Side-chain substitutions in a minibinder against heat shock protein 15

This site on heat shock protein 15 from Pseudomonadota poses a problem of mixed chemistry. Its helices and loops are rich in arginine and lysine, whose charged tips sit on long nonpolar stems, among hydrophobic and neutral polar groups. All structures and binding effects described here come from computation, and none is an experimental measurement.

Target sequence: MRLDKWLWAARFYKTRRLATDEINKGRVKVNGSEAKPARNVAVGDLLTIRKLQTIFEVEVRQLIEQRGPASVATTMYTETDESIKRREHERELRRLSPQPSSETLTSRDKRRLRDVKQGKIF

Starting binder, 90 residues: DNVEAEEERTYEDGGKTIEPIAVLDKKGILDFQVFVWDKNGSVGELDIEIENAEDIKRVIRRLEKMRDYMSPRILEDIFRVFFRMVRKRL

Co-folded model of the target and the binder:
Amino acid sequence: MRLDKWLWAARFYKTRRLATDEINKGRVKVNGSEAKPARNVAVGDLLTIRKLQTIFEVEVRQLIEQRGPASVATTMYTETDESIKRREHERELRRLSPQPSSETLTSRDKRRLRDVKQGKIF
Amino acid sequence: DNVEAEEERTYEDGGKTIEPIAVLDKKGILDFQVFVWDKNGSVGELDIEIENAEDIKRVIRRLEKMRDYMSPRILEDIFRVFFRMVRKRL
């Protein structure tokens, strides 16, 4: 079964064309190596799937060729414990992080830090 | 990322799951998919790449052939998704 078809059927990408494109960009590895969209996937293969905000690491469990509902798609793979832990940690950090005000706050922070160093405020 | 617009819906009807998916890329290619699934597996599918008016006609014909898989209201909603995405392509 082609890698691009498997990724699409497992619902990692909404269309086969998107799956093909992301593989060609090098965002998917099979057993640690970059792959081509036409590479045959086997049960037990370890896939690393780089998405914009996260990385999935999954083991192939089934080769179902049709795209079905999410309840079926999740039976096609098992996410590794390390991948799950990493994603949960990254989500918690993102929830706690101030959103893109860092550059604006940087200007305010620089002024405040200068004042502290000069003894104007504590 | 080459995606200009996308829509995805999920309907549950009479023991079937119906999922239209539309993805328009920045080059103007529209991928339109409809999947129908029941407890026994895939019941029907449509997967058409739209570049011209003939492709639009093919989608219309294929959706009409799928009408027995879903309620008229769901079919109407799927046509609305499709034409909304075609309009964005224009």
């Amino acid at each position: 079964m082609r890698l691009d078809k498997w990724l699409w059927a497992a619902r990692f990408y909404k269309t086969r064309r998107l799956a093909t494109d992301e593989i060609n960009k090098g965002r998917v590895k099979v057993n640690g190596s970059e792959a081509k969209p036409a590479r045959n996937v086997a049960v037990g293969d370890l896939l690393t799937i780089r998405k914009l905000q996260t990385i999935f690491e999954v083991e192939v469990r089934q080769l179902i060729e049709q795209r079905g509902p999410a309840s079926v798609a999740t039976t096609m793979y098992t996410e590794t414990d390390e991948s799950i832990k990493r994603r949960e940690h990254e989500r918690e950090l993102r929830r706690l992080s101030p959103q893109p005000s860092s550059e604006t706050l940087t200007s305010r922070d620089k002024r405040r830090l200068r004042d502290v160093k000069q003894g104007k405020i504590f | 990322d080459n995606v200009e617009a996308e829509e995805e819906r999920t309907y549950e009807d009479g023991g079937k799951t119906i999922e239209p998916i539309a993805v328009l890329d920045k080059k103007g290619i529209l991928d339109f998919q409809v999947f129908v699934w029941d407890k026994n597996g895939s019941v029907g599918e449509l997967d058409i790449e739209i570049e011209n008016a003939e492709d639009i006609k093919r989608v219309i014909r294929r959706l009409e052939k799928m009408r027995d898989y879903m309620s008229p209201r769901i079919l109407e909603d799927i046509f609305r998704v499709f034409f909304r995405m075609v309009r964005k392509r224009l």

The binder meets the site mainly with its β-strands. Each candidate is made from, and compared with, the baseline, the best design up to that point.

Candidate 1. Introducing Leu90Gln into the binder increases its predicted affinity. Neither version of this C-terminal residue stays in contact with the target. The pose shifts, and binder Trp37 loses target Gln66 and Val72, so the contacts do not explain the gain. Gln90 enters the baseline.

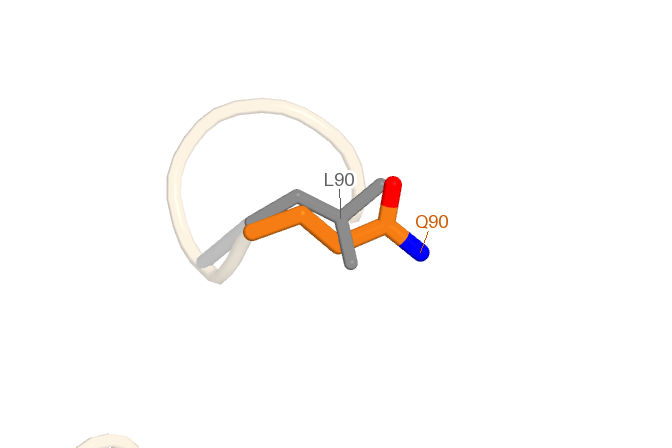
Binder Leu90Gln, with no target residue near enough to draw; close-ups show old side chains in gray, new ones in orange and target residues in blue. The close-ups each come from a single predicted structure, whose polar contacts are dashed; some don't hold up in repeat predictions, and the text doesn't count them.

Candidate 2. Glu6Lys rates as a heavy loss for predicted binding. Glu6, on the first strand, lies against target Lys14, and the variant has no reliable pose. Placing a positive charge beside that lysine probably turns attraction into repulsion. The baseline stands.

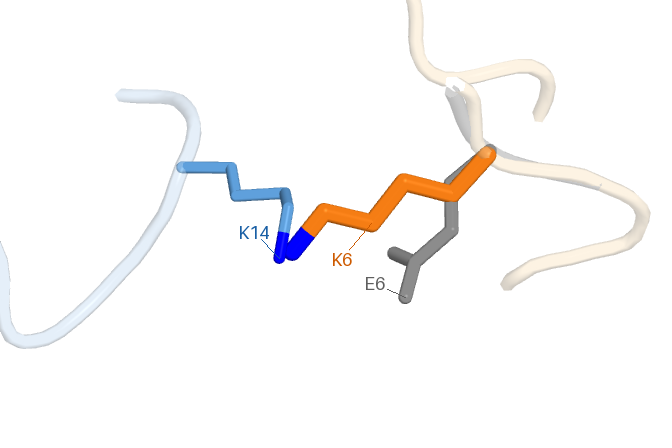
Binder Glu6Lys with target Lys14.

Candidate 3. When Glu4Tyr, Ile21Tyr and Asp25Glu are introduced, predicted binding declines sharply. On the second strand, Ile21 rests against target Lys14 and Asp25 pairs with target Arg17; Glu4 has no stable partner. The variant cannot be placed confidently and is dropped. Crowding by Tyr21 is plausible but not isolated.

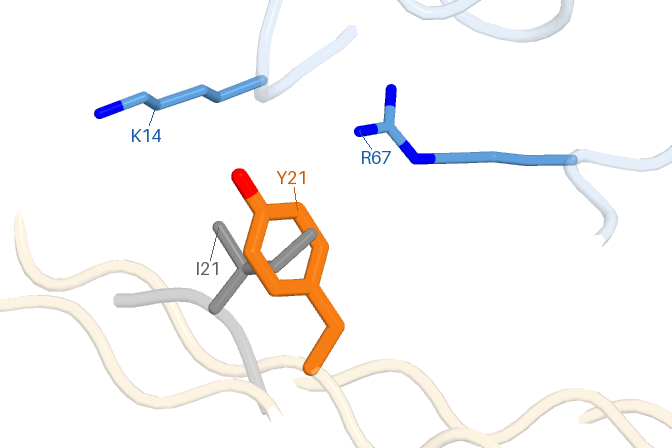
Binder Ile21Tyr with target Lys14 and Arg67.

Candidate 4. Introducing Asn2Phe, Asp31Asn and Gln33Gly lowers predicted affinity. On the third strand, Asn31 still touches target Thr15 but loses the salt bridge to Arg17, while Gly33 gives up hydrogen bonds to target Trp8 and the Lys14 backbone. In the shifted pose, Phe2 meets target Lys25, binder Trp37 regains Gln66 and Val72, and binder Ser42 regains Gln66. The polar losses appear to outweigh this packing, and the set is discarded.

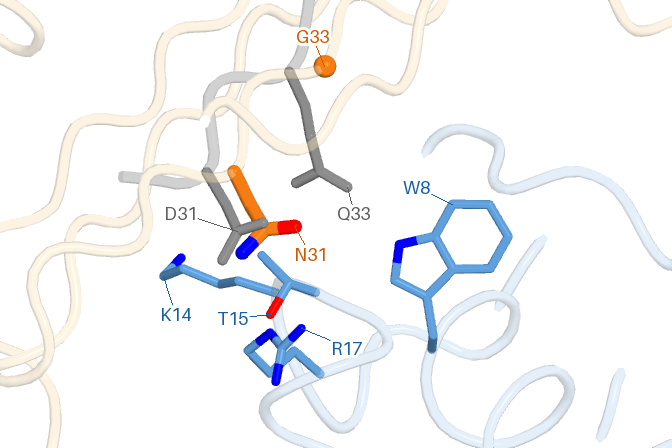
Binder Asp31Asn and Gln33Gly with target Trp8, Lys14, Thr15 and Arg17.

Candidate 5. Glu4Gln, Val23Gly and Asp31Glu together count as a major setback for modelled binding. No dependable pose emerges. Glycine removes the second-strand side chain lying against target Lys14, Thr15 and Leu18, and glutamate lengthens the acid that pairs with Arg17. Either could be responsible, and none of the substitutions is kept.

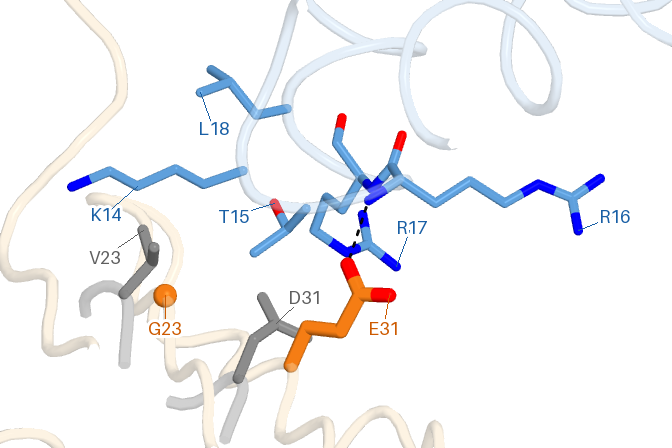
Binder Val23Gly and Asp31Glu with target Lys14, Thr15, Arg16, Arg17 and Leu18.

Candidate 6. With Val23Trp in the baseline, predicted binding falls steeply. Tryptophan touches target Lys14, Thr15 and Leu18, as valine does, but the pose moves, bringing binder Gln33 against Thr15. The indole may be too large to fit without displacing the binder. Val23 stays.

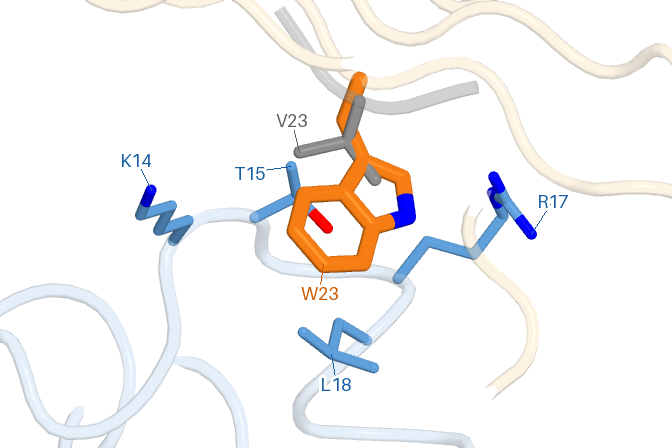
Binder Val23Trp with target Lys14, Thr15, Arg17 and Leu18.

Candidate 7. Introducing Phe35Trp greatly reduces predicted affinity. Both rings, on the third strand, contact target Trp8 and Arg67, but the variant loses the hydrogen bond from binder Gln33 to Trp8. The larger ring probably disturbs its neighbour's geometry, and Phe35 is retained.

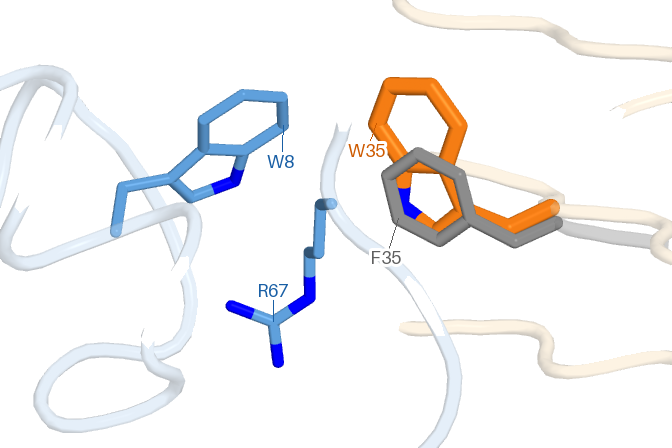
Binder Phe35Trp with target Trp8 and Arg67.

Candidate 8. Glu6Asp, Glu8Leu and Ile21Pro amount to a severe loss for predicted binding. All the original residues contact target Lys14, and Glu8 forms salt bridges with it and with Arg11. The variant, which has no credible pose, shortens one acid, removes another and puts proline in a strand. These effects cannot be separated, and the baseline is unchanged.

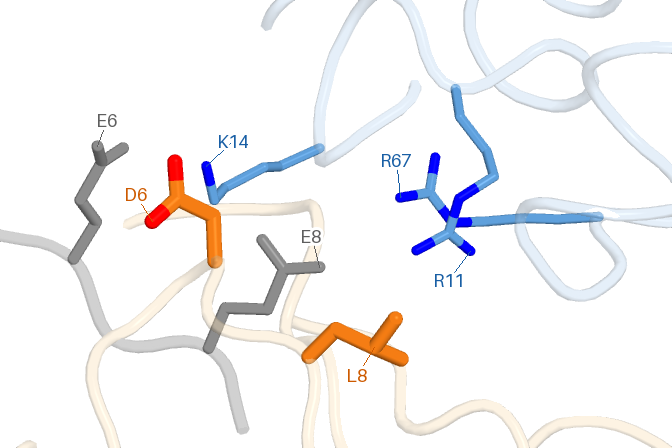
Binder Glu6Asp and Glu8Leu with target Arg11, Lys14 and Arg67.

Candidate 9. When Asp31Tyr is introduced, modelled binding deteriorates greatly. Aspartate sits against target Thr15 and pairs with Arg17, whereas the tyrosine variant finds no reliable placement. Together with the asparagine and glutamate candidates, this suggests a need for both negative charge and short reach. Asp31 remains.

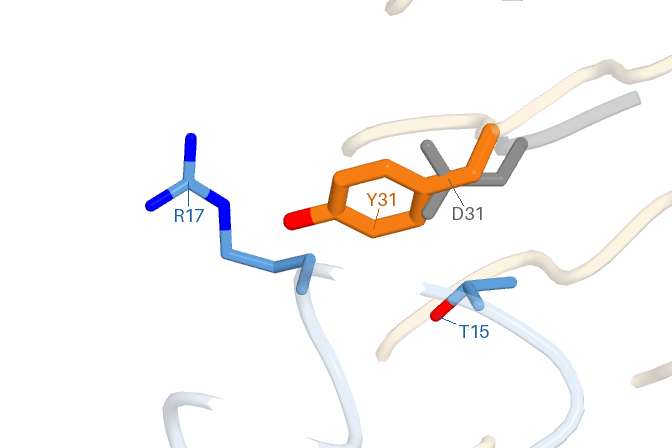
Binder Asp31Tyr with target Thr15 and Arg17.

Candidate 10. Introducing Asp1Glu, Ile21Thr and Trp37Tyr cuts predicted affinity substantially. Trp37, on the third strand, covers target Arg67, Gly68 and Pro69 and hydrogen-bonds to the Arg67 backbone. Tyrosine offers a smaller ring, and threonine less nonpolar surface for target Lys14; Asp1 only grazes target Lys25. The pose becomes uncertain, no single cause is established, and the set is dropped.

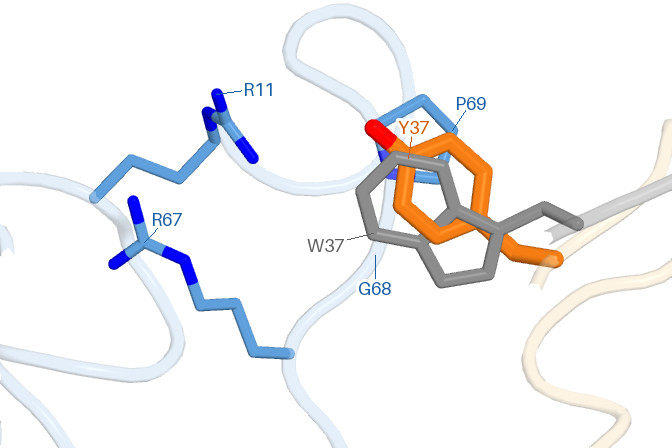
Binder Trp37Tyr with target Arg11, Arg67, Gly68 and Pro69.

Candidate 11. Asp1Phe rates as a loss for predicted binding. The N-terminal aspartate scarcely reaches target Lys25, while phenylalanine lies against target Arg17, Leu18 and Asp21 in a shifted pose. The shift, or removing an acid near a basic surface, may cost more than the ring provides. Asp1 is kept.

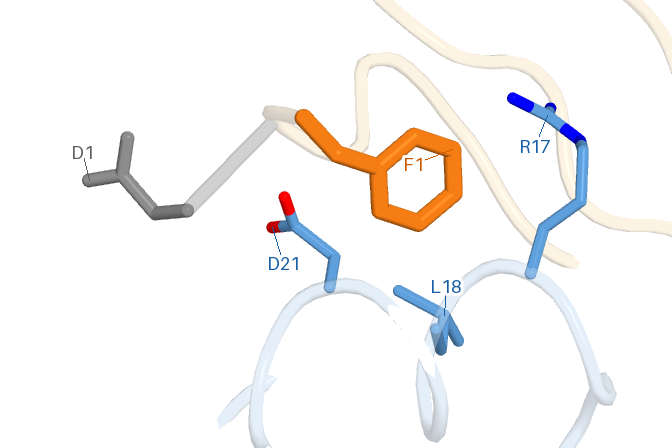
Binder Asp1Phe with target Arg17, Leu18 and Asp21.

Candidate 12. When Ser42Thr enters the binder, predicted binding improves. Serine in this loop has no persistent contact in the baseline, and threonine just brushes target Gln66. The added methyl group may help packing or steady the loop, although so faint a contact explains little. Thr42 is carried forward.

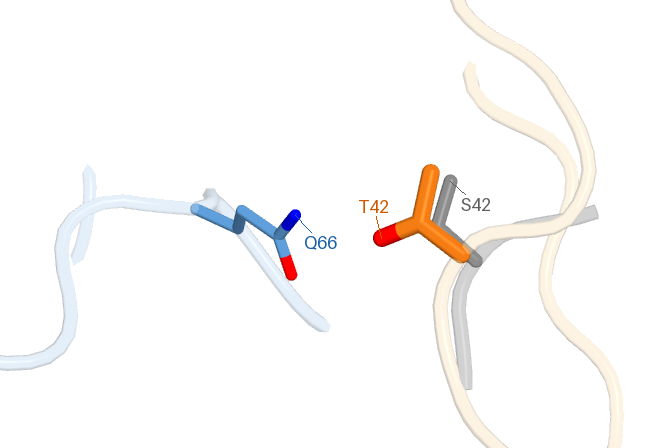
Binder Ser42Thr with target Gln66.

Candidate 13. Introducing Glu8Thr, Thr17Leu and Arg58Glu markedly decreases predicted affinity. The pose shifts, and Thr8 lacks the salt bridges to target Arg11 and Lys14. Binder positions 17, on the second strand, and 58, on the first helix, have no steady contact before or after. The missing Glu8 carboxylate is the likeliest cause, and the baseline stands.

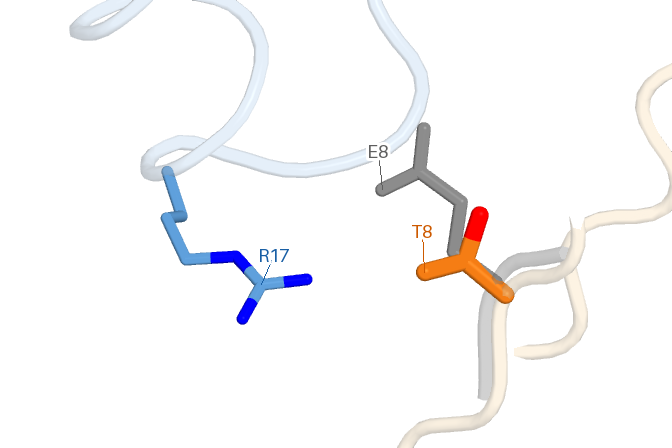
Binder Glu8Thr with target Arg17.

Candidate 14. Thr17Leu, Asp47Asn and Arg89Met together count as a gain for modelled binding. Leu17 now reaches target Pro69, a suitable nonpolar partner. Position 47, on the fourth strand, stays marginally in touch with target Trp8, and position 89, on the second helix, has no lasting contact. The leucine packing is a plausible but unisolated explanation. All three join the baseline.

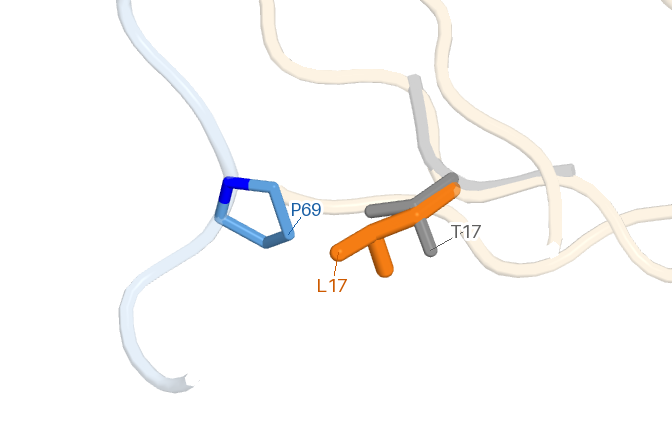
Binder Thr17Leu with target Pro69.

Candidate 15. When Val3Ala, Ile29Val and Glu49Arg are introduced, predicted binding drops sharply. The binder adopts a different pose. The smaller side chains at loop position 3 and third-strand position 29 lose target Leu18 and Arg17, respectively. The salt bridge from fourth-strand Glu49 to Arg17 also disappears, and arginine would probably repel that partner. The set is discarded.

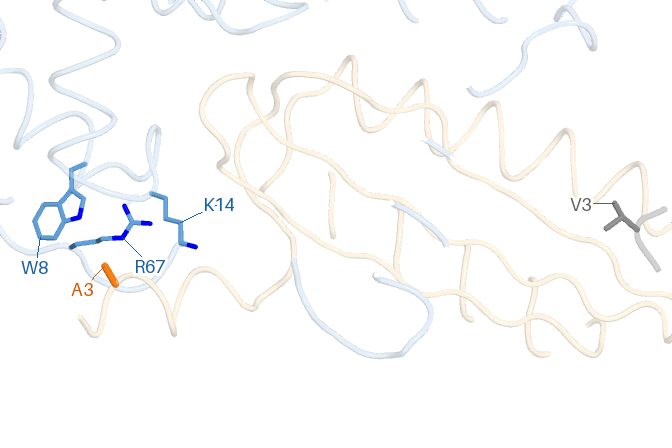
Binder Val3Ala with target Trp8, Lys14 and Arg67.

Candidate 16. Introducing Ile21Met strongly lowers predicted affinity. Methionine still contacts target Lys14, but the pose shifts. As candidates with tyrosine, proline and threonine here also fare poorly, albeit with other substitutions, the site may require isoleucine's combination of β-branching and nonpolar bulk. Ile21 stays.

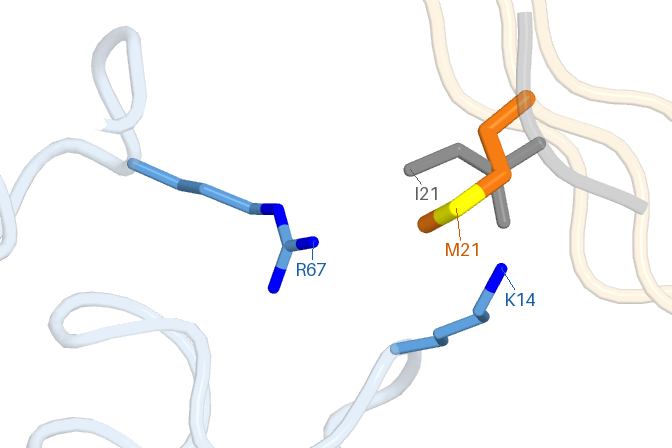
Binder Ile21Met with target Lys14 and Arg67.

Candidate 17. Asn2Asp, Glu19Tyr and Thr42Tyr rate as a large loss for predicted binding. No trustworthy pose results. Tyr19 removes the second-strand acid paired with target Arg11, whereas Asn2 only skims target Asp21 and Lys25, and Thr42 only skims Gln66. The lost charge is the leading suspect, though bulk at position 42 may contribute. None is adopted.

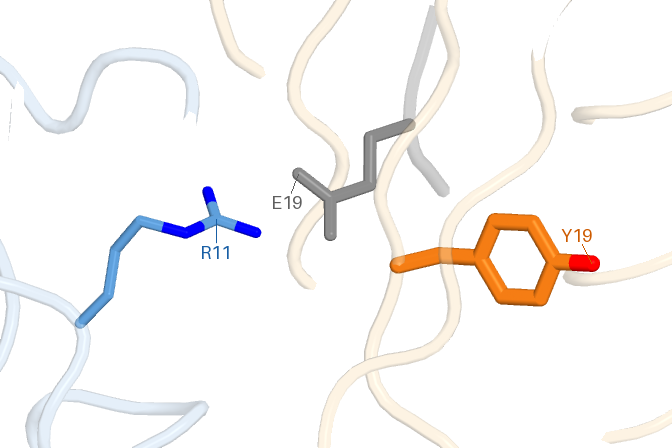
Binder Glu19Tyr with target Arg11.

Candidate 18. With Glu19Asn, Gln33Met and Glu49Asp, predicted binding declines steeply. Asparagine cannot form a salt bridge with target Arg11, methionine lacks the amide that bonds to target Trp8 and the Lys14 backbone, and aspartate may fall short of Arg17. Any of these could explain why the variant has no well-defined pose. The baseline is retained.

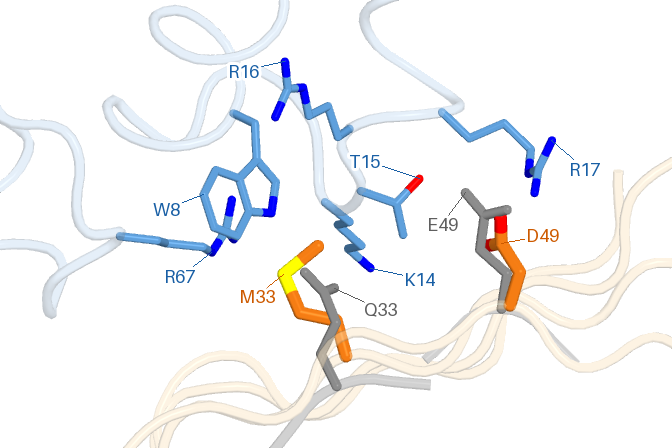
Binder Gln33Met and Glu49Asp with target Trp8, Lys14, Thr15, Arg16, Arg17 and Arg67.

The best design overall is candidate 14, which carries Thr17Leu, Ser42Thr, Asp47Asn, Arg89Met and Leu90Gln. It is predicted to bind far better than the starting binder, and its interface is modelled with confidence.

Final sequence: DNVEAEEERTYEDGGKLIEPIAVLDKKGILDFQVFVWDKNGTVGELNIEIENAEDIKRVIRRLEKMRDYMSPRILEDIFRVFFRMVRKMQ

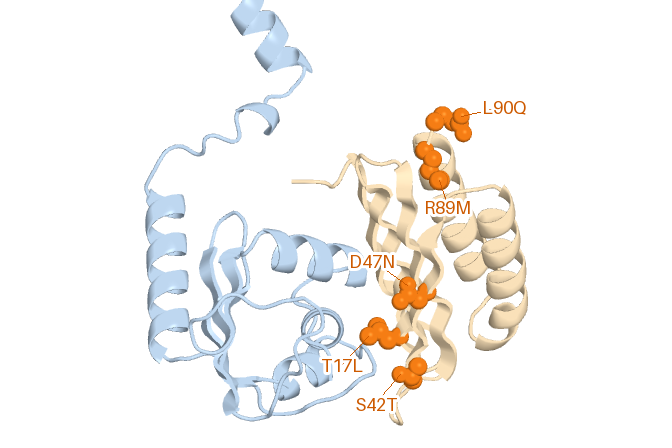
The final complex, with the target in pale blue, the binder in pale orange and side chains that differ from the start as orange spheres.

The predictions favor a strand surface that answers the target's basic residues with acids: binder Glu6 and Glu8 for target Lys14, Glu8 and Glu19 for Arg11, and Asp31 and Glu49 for Arg17. Binder Gln33 supplies an amide for target Trp8 and the Lys14 backbone. Single substitutions support Glu6 and Asp31 directly; evidence for the others comes from combinations.

Around these polar contacts, the predictions favor closely sized nonpolar groups: binder Ile21 on target Lys14, Val23 on Thr15 and Leu18, Val3 on Leu18, Ile29 on Arg17, Phe35 on Trp8 and Arg67, and Trp37 along the Arg67–Pro69 loop. Modest changes at the edge, such as Thr42 near target Gln66 and possibly Leu17 on Pro69, appear helpful. The changes to avoid are reversing or removing the paired acids, losing the Gln33 amide, putting tryptophan at positions 23 or 35, and reshaping Ile21. Added contact alone is not enough to raise predicted affinity.